Fitting an antibody to a Mesorhizobium beta flower protein

How does one binding surface satisfy aromatic rings, greasy side chains, charges and exposed backbone all at once? That is the problem posed by this site on a 4-fold beta flower domain-containing protein from an unclassified Mesorhizobium, where the strands present rings and the loops mix nonpolar and polar groups. The binder is an antibody Fv. Every structure and every change in binding described here comes from computation, not measurement.

Target: MNFVHRWNGEYFGWFHDDALYSKDGRHVGYRRRNEVFDLKGRYLGEVKNHRLITRTAKVGSTGIGGVPMLRTVGTNVNPTNEQPLDLPDGFDDFPSSESL

Starting antibody: VH: EVQLVESGGGLVKPGGSLKLSCAASGFTSDPLLMSWVRQSPEKRLEWVAEVNVDLDQKYYPDTLTGRFTISRDNAKNTLYLEMTSLRSEDTAMYYCASFHKKFEYWGQGTLVTVSA VL: DIVMTQSPSSLAVSVGEKVTMSCRSSQSLLYDLSEENLLAWFQQKPGQSPKMLIYWASTRDSGVPDRFTGSGSGTDFTLTISSVQAEDLAVYYCKQYYKRPTFGGGTKLEIK

Co-folded model of the target and the binder:
Amino acid sequence: MNFVHRWNGEYFGWFHDDALYSKDGRHVGYRRRNEVFDLKGRYLGEVKNHRLITRTAKVGSTGIGGVPMLRTVGTNVNPTNEQPLDLPDGFDDFPSSESL
Amino acid sequence: EVQLVESGGGLVKPGGSLKLSCAASGFTSDPLLMSWVRQSPEKRLEWVAEVNVDLDQKYYPDTLTGRFTISRDNAKNTLYLEMTSLRSEDTAMYYCASFHKKFEYWGQGTLVTVSA
Amino acid sequence: DIVMTQSPSSLAVSVGEKVTMSCRSSQSLLYDLSEENLLAWFQQKPGQSPKMLIYWASTRDSGVPDRFTGSGSGTDFTLTISSVQAEDLAVYYCKQYYKRPTFGGGTKLEIK
């Protein structure tokens, strides 16, 4: 199971292959290597230790834009949040799923 | 190539039960969704059950809650639809469908007839 | 649930004529994160299962002839067949996949 949490431990959603789904079942981004972009190719953050985090120096960068939308899915699962982790220097938490 | 083959349809009396199968093959990775869609004799299409393959979460229309159960056997790559308390309005062609990447695949259907 | 309404319910045309049919949704199908409309068109020929023709409102699936064109955005969508051929005899359905899917009632195309 490819559940992912934000750095603060809040459940975000999951990966289906390289597609990032939010906890409410929206296709919100894609992963390339360890980096995560929105569907317009704007950097959102990266995967680090199975969590989502944002490297501040990369905010505003772009990858390949125009990634095809797969499909929304239904979900009613609310996995347990995890323990928060301290942010390393140079990072902010990944955006909440609601802000996307 | 992806193939979906339904089976298990037939004639059943009202109040009866029936279990449909869908054998899936040809996927290179797990599909995002698998679902059952039915088509009435009046040619109306209605989604009747869906499973999110990653989460093993199952969804039904409110009108069918409690009567239909979707399930999946991962080892056999088979999707099921168990139908109980069948009514004449459940008479339809039942299709198995799958959403994989950006493509939607459909089987040929299996006919369920509910008649006194 | 998102209600999908198709019109007309049926029409008959001669080979070579242009056909236009509409599909309206009770809410917008525009997905702002991708700017794609989550609407598909399906063709069901007699005795066959439905086959997807158009996805994202206007993108033809592989192998679909150029004469099929999807257009529209938001709540109003159109399928156009520019020069109908005999093999286009079918029922055409729109389907939204913004949420749990719902289908329009279909448009039956007959060839005179």
């Amino acid at each position: 199971m490819n559940f992912v949490h934000r750095w603060n431990g809040e459940y975000f959603g999951w990966f289906h292959d390289d597609a990032l789904y939010s906890k409410d079942g929206r296709h919100v981004g894609y992963r390339r290597r360890n980096e995560v972009f929105d569907l317009k190719g704007r950097y959102l953050g990266e995967v680090k230790n199975h969590r989502l985090i944002t490297r501040t120096a990369k905010v505003g960068s772009t990858g390949i834009g125009g990634v095809p939308m797969l499909r929304t899915v239904g979900t009613n699962v609310n996995p347990t949040n995890e323990q928060p982790l301290d942010l390393p220097d140079g990072f902010d938490d990944f955006p909440s799923s609601e802000s996307l | 190539e992806v193939q979906l083959v339904e089976s298990g349809g037939g004639l059943v009396k009202p109040g009866g039960s029936l279990k449909l199968s869908c054998a899936a093959s040809g996927f290179t990775s797990d599909p995002l969704l698998m679902s059952w869609v039915r088509q009435s004799p009046e040619k109306r299409l209605e989604w009747v059950a869906e499973v999110n393959v990653d989460l093993d979460q199952k969804y039904y229309p409110d009108t069918l809650t409690g009567r239909f159960t979707i399930s999946r056997d991962n080892a056999k790559n088979t999707l099921y639809l168990e139908m109980t308390s069948l009514r004449s309005e459940d008479t339809a062609m039942y299709y198995c469908a799958s959403f994989h990447k950006k493509f939607e695949y459909w089987g040929q259907g299996t006919l369920v007839t509910v008649s006194a | 649930d998102i209600v999908m309404t198709q019109s007309p319910s049926s029409l008959a045309v001669s080979v070579g004529e242009k056909v236009t049919m509409s599909c309206r949704s009770s809410q917008s199908l525009l997905y702002d994160l991708s700017e794609e409309n989550l609407l598909a068109w399906f063709q069901q020929k007699p005795g066959q299962s439905p086959k997807m023709l158009i996805y994202w409102a206007s993108t033809r699936d592989s192998g679909v002839p150029d004469r099929f064109t999807g257009s529209g955005s938001g709540t109003d969508f159109t399928l156009t067949i520019s020069s109908v051929q005999a093999e286009d005899l079918a029922v055409y359905y729109c389907k939204q996949y913004y949420k749990r899917p719902t289908f329009g009632g279909g448009t039956k195309l007959e060839i005179k």

Numbering runs sequentially along each chain, with no antibody numbering scheme. Each variant is made from, and compared with, the best so far, called the working design.

1. What happens with heavy-chain N52F + light-chain Y31N? Result: the pair is predicted to be very harmful. In CDR-H2, N52 only brushes target W14, V73 and G74, while Y31 in CDR-L1 hydrogen-bonds to the backbone of target H27 and lies against M69. The variant has no reliable modelled position, so crowding by phenylalanine and loss of the tyrosine ring are only possible causes. The starting design stays.

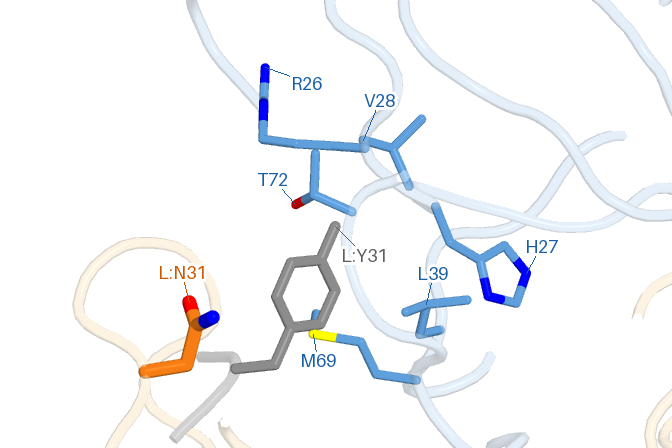
Light-chain Y31N near target R26, H27 and M69, with the old side chain gray, the new one orange and target residues blue. Here and below, any dashes link polar atoms that lie close in one sampled model; some don't hold up in repeat predictions, and the text doesn't count them.

2. How does heavy-chain D54V + light-chain D32E fare? Result: it is computed to be unfavorable. D54 in CDR-H2 sits against target M1, W14 and H16 and hydrogen-bonds to both rings, which a valine side chain cannot do. D32 in CDR-L1 hardly reaches target K40. The lost bonds are the likelier cause, but the variant's placement is uncertain, and it is dropped.

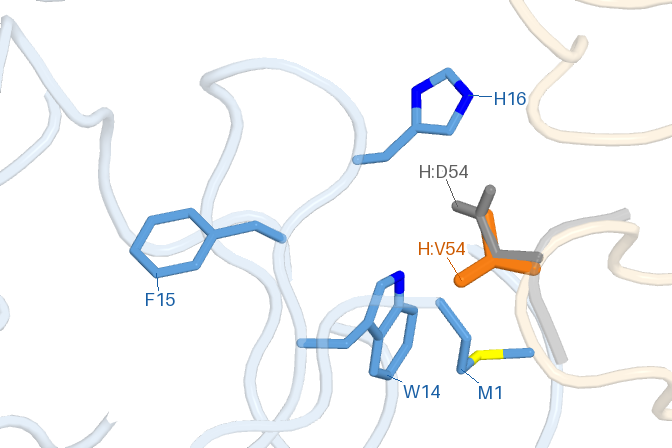
Heavy-chain D54V beside target M1, W14 and H16.

3. What about heavy-chain D54Y + light-chain W56S? Result: the prediction is strongly unfavorable. Tyrosine can hydrogen-bond, but at a much longer reach than aspartate. Serine removes the CDR-L2 ring that rests on target P68 and bonds to the M69 backbone. Either change could explain why no dependable complex emerges, and neither is kept.

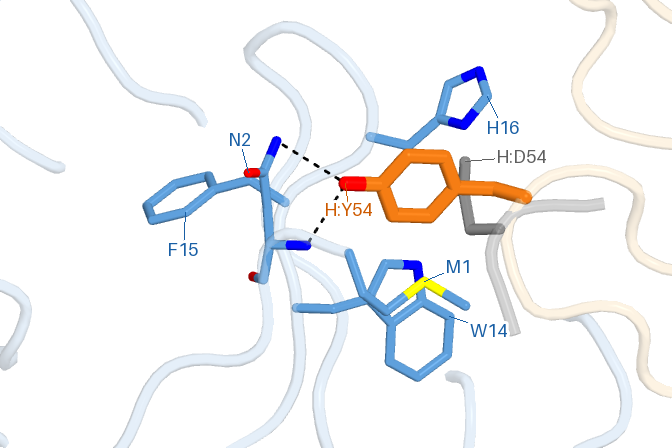
Heavy-chain D54Y with target M1, W14 and H16.

4. Where does heavy-chain F99L + light-chain S34I lead? Result: a large predicted loss sets this variant aside. F99 in CDR-H3 lies against target R71, and S34 in CDR-L1 touches target L39. Leucine gives up an aromatic face, a good partner for arginine, while isoleucine adds branched bulk. With the binding geometry unresolved, both explanations remain inferences.

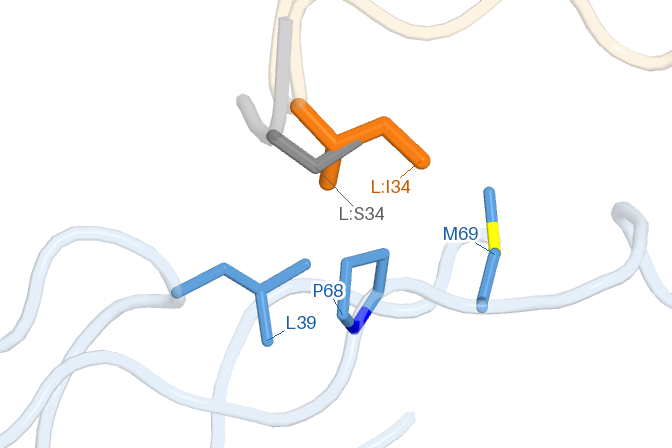
Light-chain S34I near target L39, P68 and M69.

5. What is the effect of heavy-chain P31F + L55Y? Result: the combination is predicted to be harmful. P31 in CDR-H1 only grazes target H16, whereas L55 in CDR-H2 nestles against target M1, F3 and W14. Tyrosine may fit that patch poorly, or removing proline may loosen its loop. The model cannot place the variant with confidence, and the working design is unchanged.

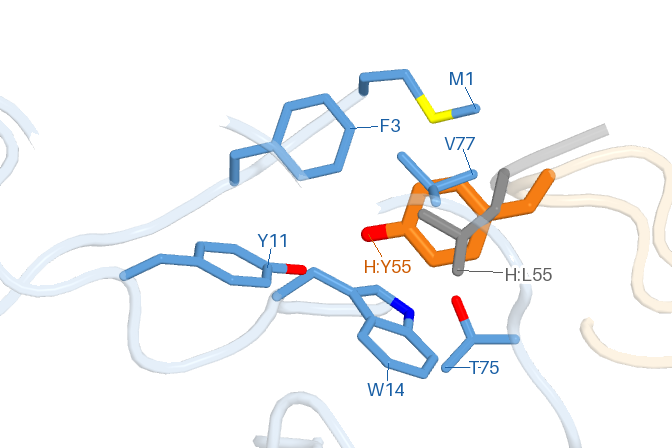
Heavy-chain L55Y beside target M1, F3 and W14.

6. How about heavy-chain P31R + light-chain Y31R? Result: these are computed to be highly unfavorable, and are discarded. Flexible cations replace the proline near target H16 and the tyrosine against target M69. The light-chain arginine might also be repelled by nearby target R26, though no trustworthy arrangement is available to show it.

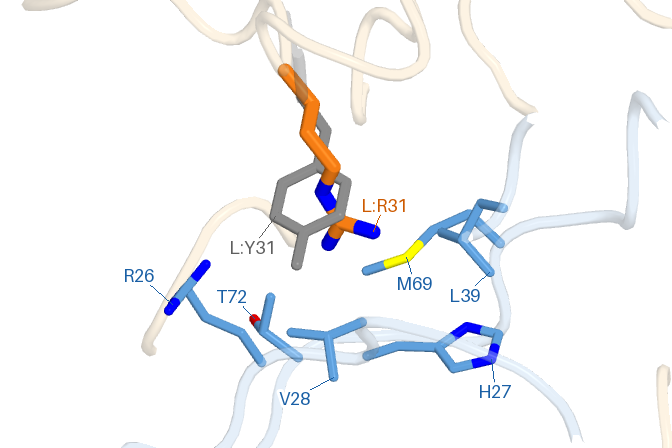
Light-chain Y31R, laid onto the earlier design's pose, near target R26, H27 and M69.

7. What follows from heavy-chain L32M + light-chain Y31F? Result: predicted binding suffers greatly. L32 in CDR-H1 fits among target H16, Y21 and V73, where the longer, more flexible methionine may sit less snugly. Phenylalanine lacks the hydroxyl with which Y31 can reach the target H27 backbone. Both changes look conservative, yet the complex becomes uncertain and the starting design remains.

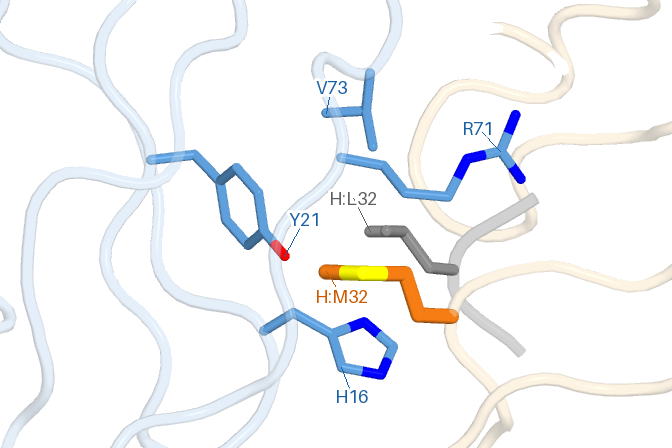
Heavy-chain L32M among target H16, Y21, R71 and V73.

8. What does heavy-chain P31Y + light-chain R100Y do? Result: it is predicted to be severely harmful and goes no further. P31 has little contact with target H16, and R100 in CDR-L3 has little with target R71. Those contacts do not explain the loss, and the variant has no convincing pose. Such residues may matter by shaping their own loops.

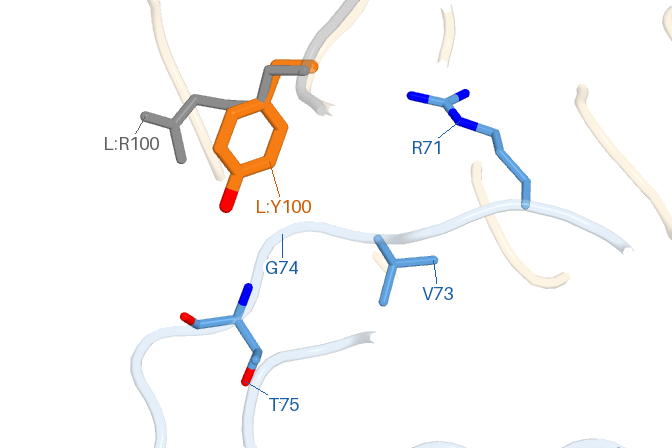
Light-chain R100Y, laid onto the earlier design's pose, near target R71, V73 and G74.

9. How does heavy-chain P31Q + Q57W compare? Result: the computed effect is very unfavorable. Q57 in CDR-H2 hydrogen-bonds to target T75 and the N76 backbone, and touches T75 and V77. Tryptophan replaces its amide with a bulky double ring, but the proline goes too, so the unsettled complex cannot be blamed on tryptophan alone. Neither substitution is retained.

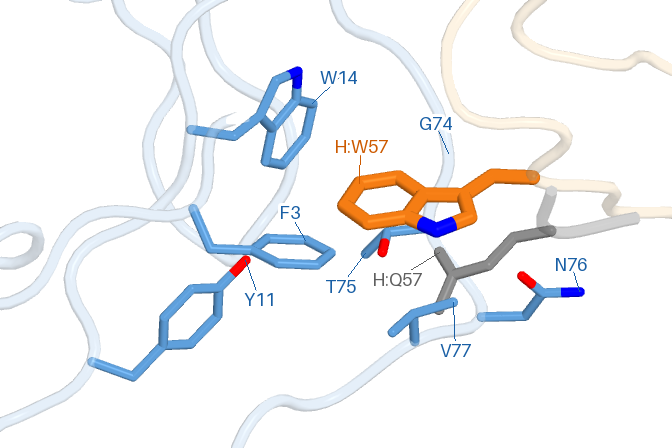
Heavy-chain Q57W beside target G74, T75, N76 and V77.

10. What comes of heavy-chain Q57F + light-chain K99N? Result: this pair is computed to be favorable and becomes the working design. F57 gives up the glutamine's hydrogen bonds and lies along target G74, T75 and N76, while heavy-chain N52 gains contact with target V73. In CDR-L3, light-chain position 99 only skims target R71 and T72, before and after. A flat ring plausibly suits the open backbone around a glycine, though removing a positive charge near R71 could also contribute.

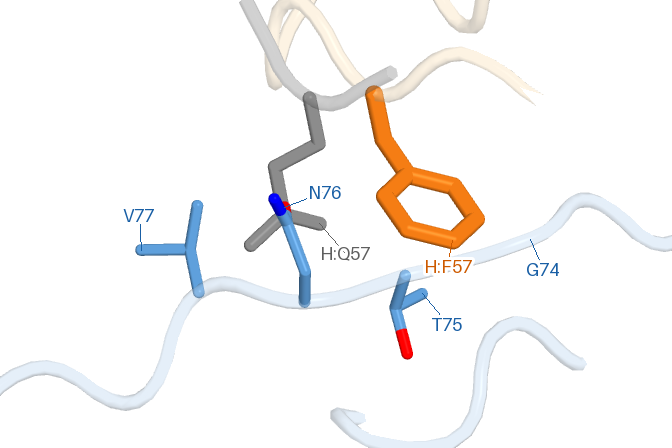
Heavy-chain Q57F along target G74, T75 and N76.

11. What happens with heavy-chain S29D + P31E? Result: the prediction is that they do great harm, so the working design stands. These CDR-H1 positions sit loosely beside target D17 and H16, respectively. Added carboxylates could repel D17, and the proline's constraint is lost as well. No firm placement distinguishes these effects.

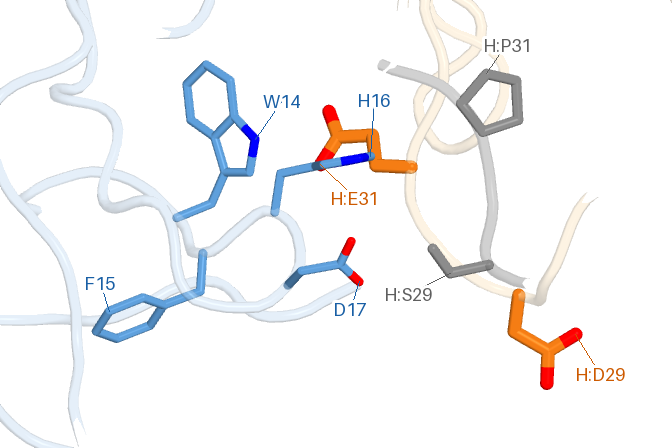
Heavy-chain S29D + P31E, laid onto the earlier design's pose, near target H16 and D17.

12. And heavy-chain P31D + light-chain P101S? Result: this variant is computed to be strongly unfavorable and is left behind. The heavy-chain proline is at the fringe of target H16, and the CDR-L3 proline is now at the fringe of target R71. Little direct contact is at stake, so the poorly defined complex may reflect looser loops.

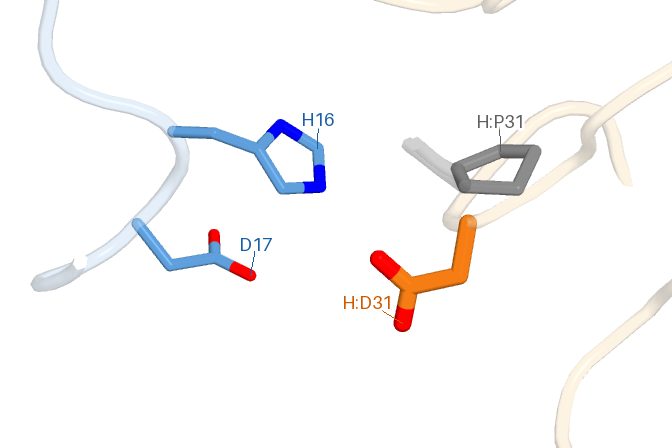
Heavy-chain P31D near target H16 and D17.

13. How does heavy-chain L33V + K102L perform? Result: the substitutions are predicted to be helpful, and both carry forward. The smaller V33 in CDR-H1 keeps leucine's contacts with target R71 and V73. In CDR-H3, K102 scarcely meets target L70, but L102 settles against both P68 and L70. Heavy-chain L32 also reaches target R71 and light-chain S34 reaches M69, while heavy-chain L55 loses M1. Matching leucine to a nonpolar patch is an appealing explanation, although valine may share the credit.

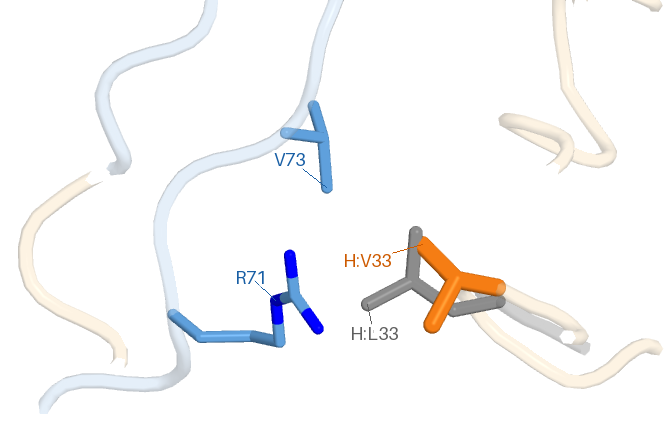
Heavy-chain L33V beside target R71 and V73.

14. What is the outcome of light-chain Y31F + E35G? Result: it is computed to be unfavorable, and is not adopted. Y31 now lies against target R26 and M69; phenylalanine keeps these contacts and adds L39. Glycine, however, removes the CDR-L1 salt bridge from E35 to target K40 and makes no lasting contact itself. The missing charge pair is the more evident loss, though the hydroxyl may matter too.

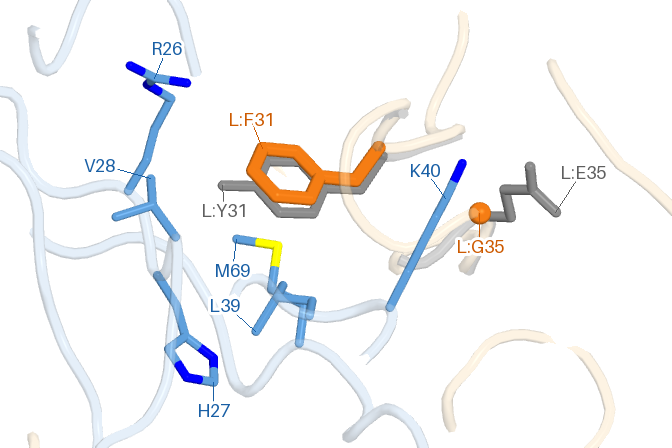
Light-chain Y31F + E35G near target R26, L39, K40 and M69.

15. What about light-chain Y31D + Y97K? Result: the pair is predicted to be very harmful. D31 forms a salt bridge with target R26 but abandons M69. K97 in CDR-L3 still touches target R71, putting a positive charge where an aromatic ring was. Light-chain L33 gains target R26, and heavy-chain V33 loses R71. The new salt bridge apparently cannot make up for the lost rings and the meeting of like charges, so the working design holds.

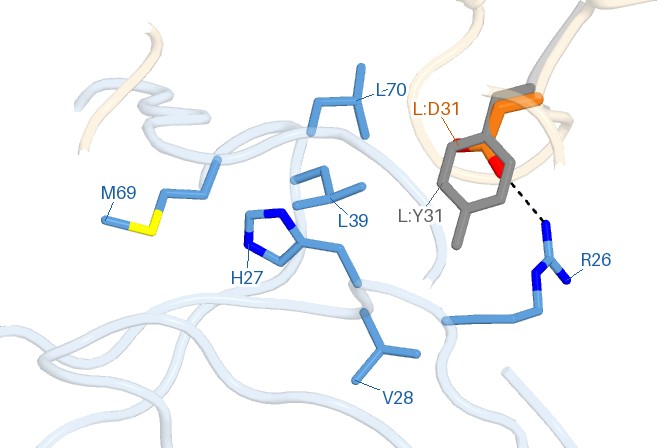
Light-chain Y31D near target R26 and M69.

16. What does light-chain L33S + N99A bring? Result: the computed change is favorable, and this becomes the working design. In CDR-L1, L33 touches target V28, whereas S33 merely brushes K40. Position 99 stays marginal to target T72. Elsewhere, light-chain E36 gains target M69, light-chain W56 shifts from P68 to L70 and R71, and heavy-chain F99 loses L70. The substituted residues' own contacts do not explain the gain; smaller side chains may let their neighbors seat better.

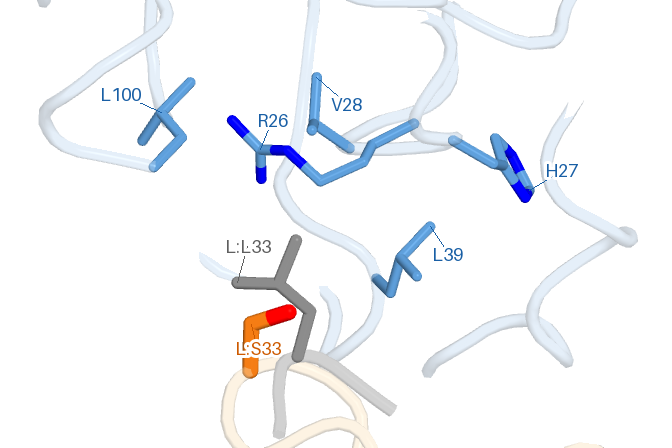
Light-chain L33S near target R26, V28 and L39.

17. How does heavy-chain V33M + F57K fare? Result: it is predicted to be severely harmful and is not kept. Methionine lengthens the side chain beside target R71 and V73, and lysine replaces the ring along target G74, T75 and N76 with a flexible cation. Crowding and lost flat contact are both plausible, but the variant has no secure placement.

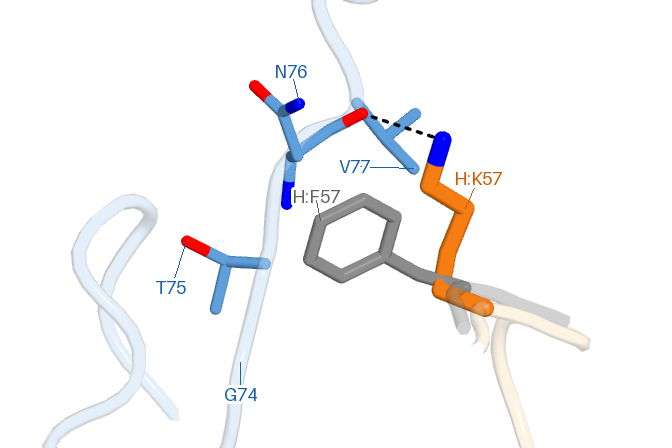
Heavy-chain F57K beside target G74, T75 and N76.

The best design overall is variant 16, carrying heavy-chain L33V + Q57F + K102L and light-chain L33S + K99A, the last by way of asparagine. It is predicted to be far better than the start, with a confidently modelled interface.

Final antibody: VH: EVQLVESGGGLVKPGGSLKLSCAASGFTSDPLVMSWVRQSPEKRLEWVAEVNVDLDFKYYPDTLTGRFTISRDNAKNTLYLEMTSLRSEDTAMYYCASFHKLFEYWGQGTLVTVSA VL: DIVMTQSPSSLAVSVGEKVTMSCRSSQSLLYDSSEENLLAWFQQKPGQSPKMLIYWASTRDSGVPDRFTGSGSGTDFTLTISSVQAEDLAVYYCKQYYARPTFGGGTKLEIK

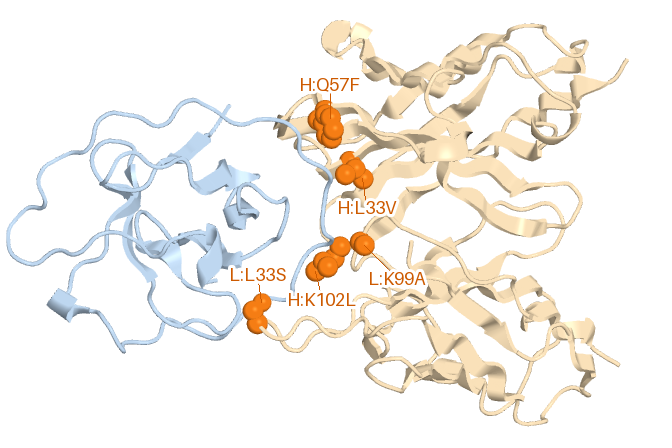
The whole final complex, with the target pale blue, the binder pale orange and side chains that differ from the start as orange spheres.

What, then, does this target want? Since substitutions come in pairs, no single preference is proven, but the predictions favor a close wrap around the target loop from P68 to N76. Target R71 takes a carboxylate from heavy-chain E50 and aromatic rings from heavy-chain F99 and light-chain W56 and Y97. Compact nonpolar side chains suit heavy-chain positions 32 and 33 near target V73, and position 102 near P68 and L70. Phenylalanine at heavy-chain 57 covers target G74 to N76, while heavy-chain N52 and Y59 hydrogen-bond to the G74 backbone.

On the strands, the predictions favor a short hydrogen-bonding side chain, heavy-chain D54, at target W14 and H16, with heavy-chain L55 against F3 and W14. On the light chain, they favor Y31 against target R26 and M69, acidic E35 opposite K40, and small residues at 33 and 99. They argue against lysine in place of the interface rings, and against replacing heavy-chain P31 or light-chain Y31: every variant that replaces either is computed to be unfavorable, even though the proline makes almost no contact.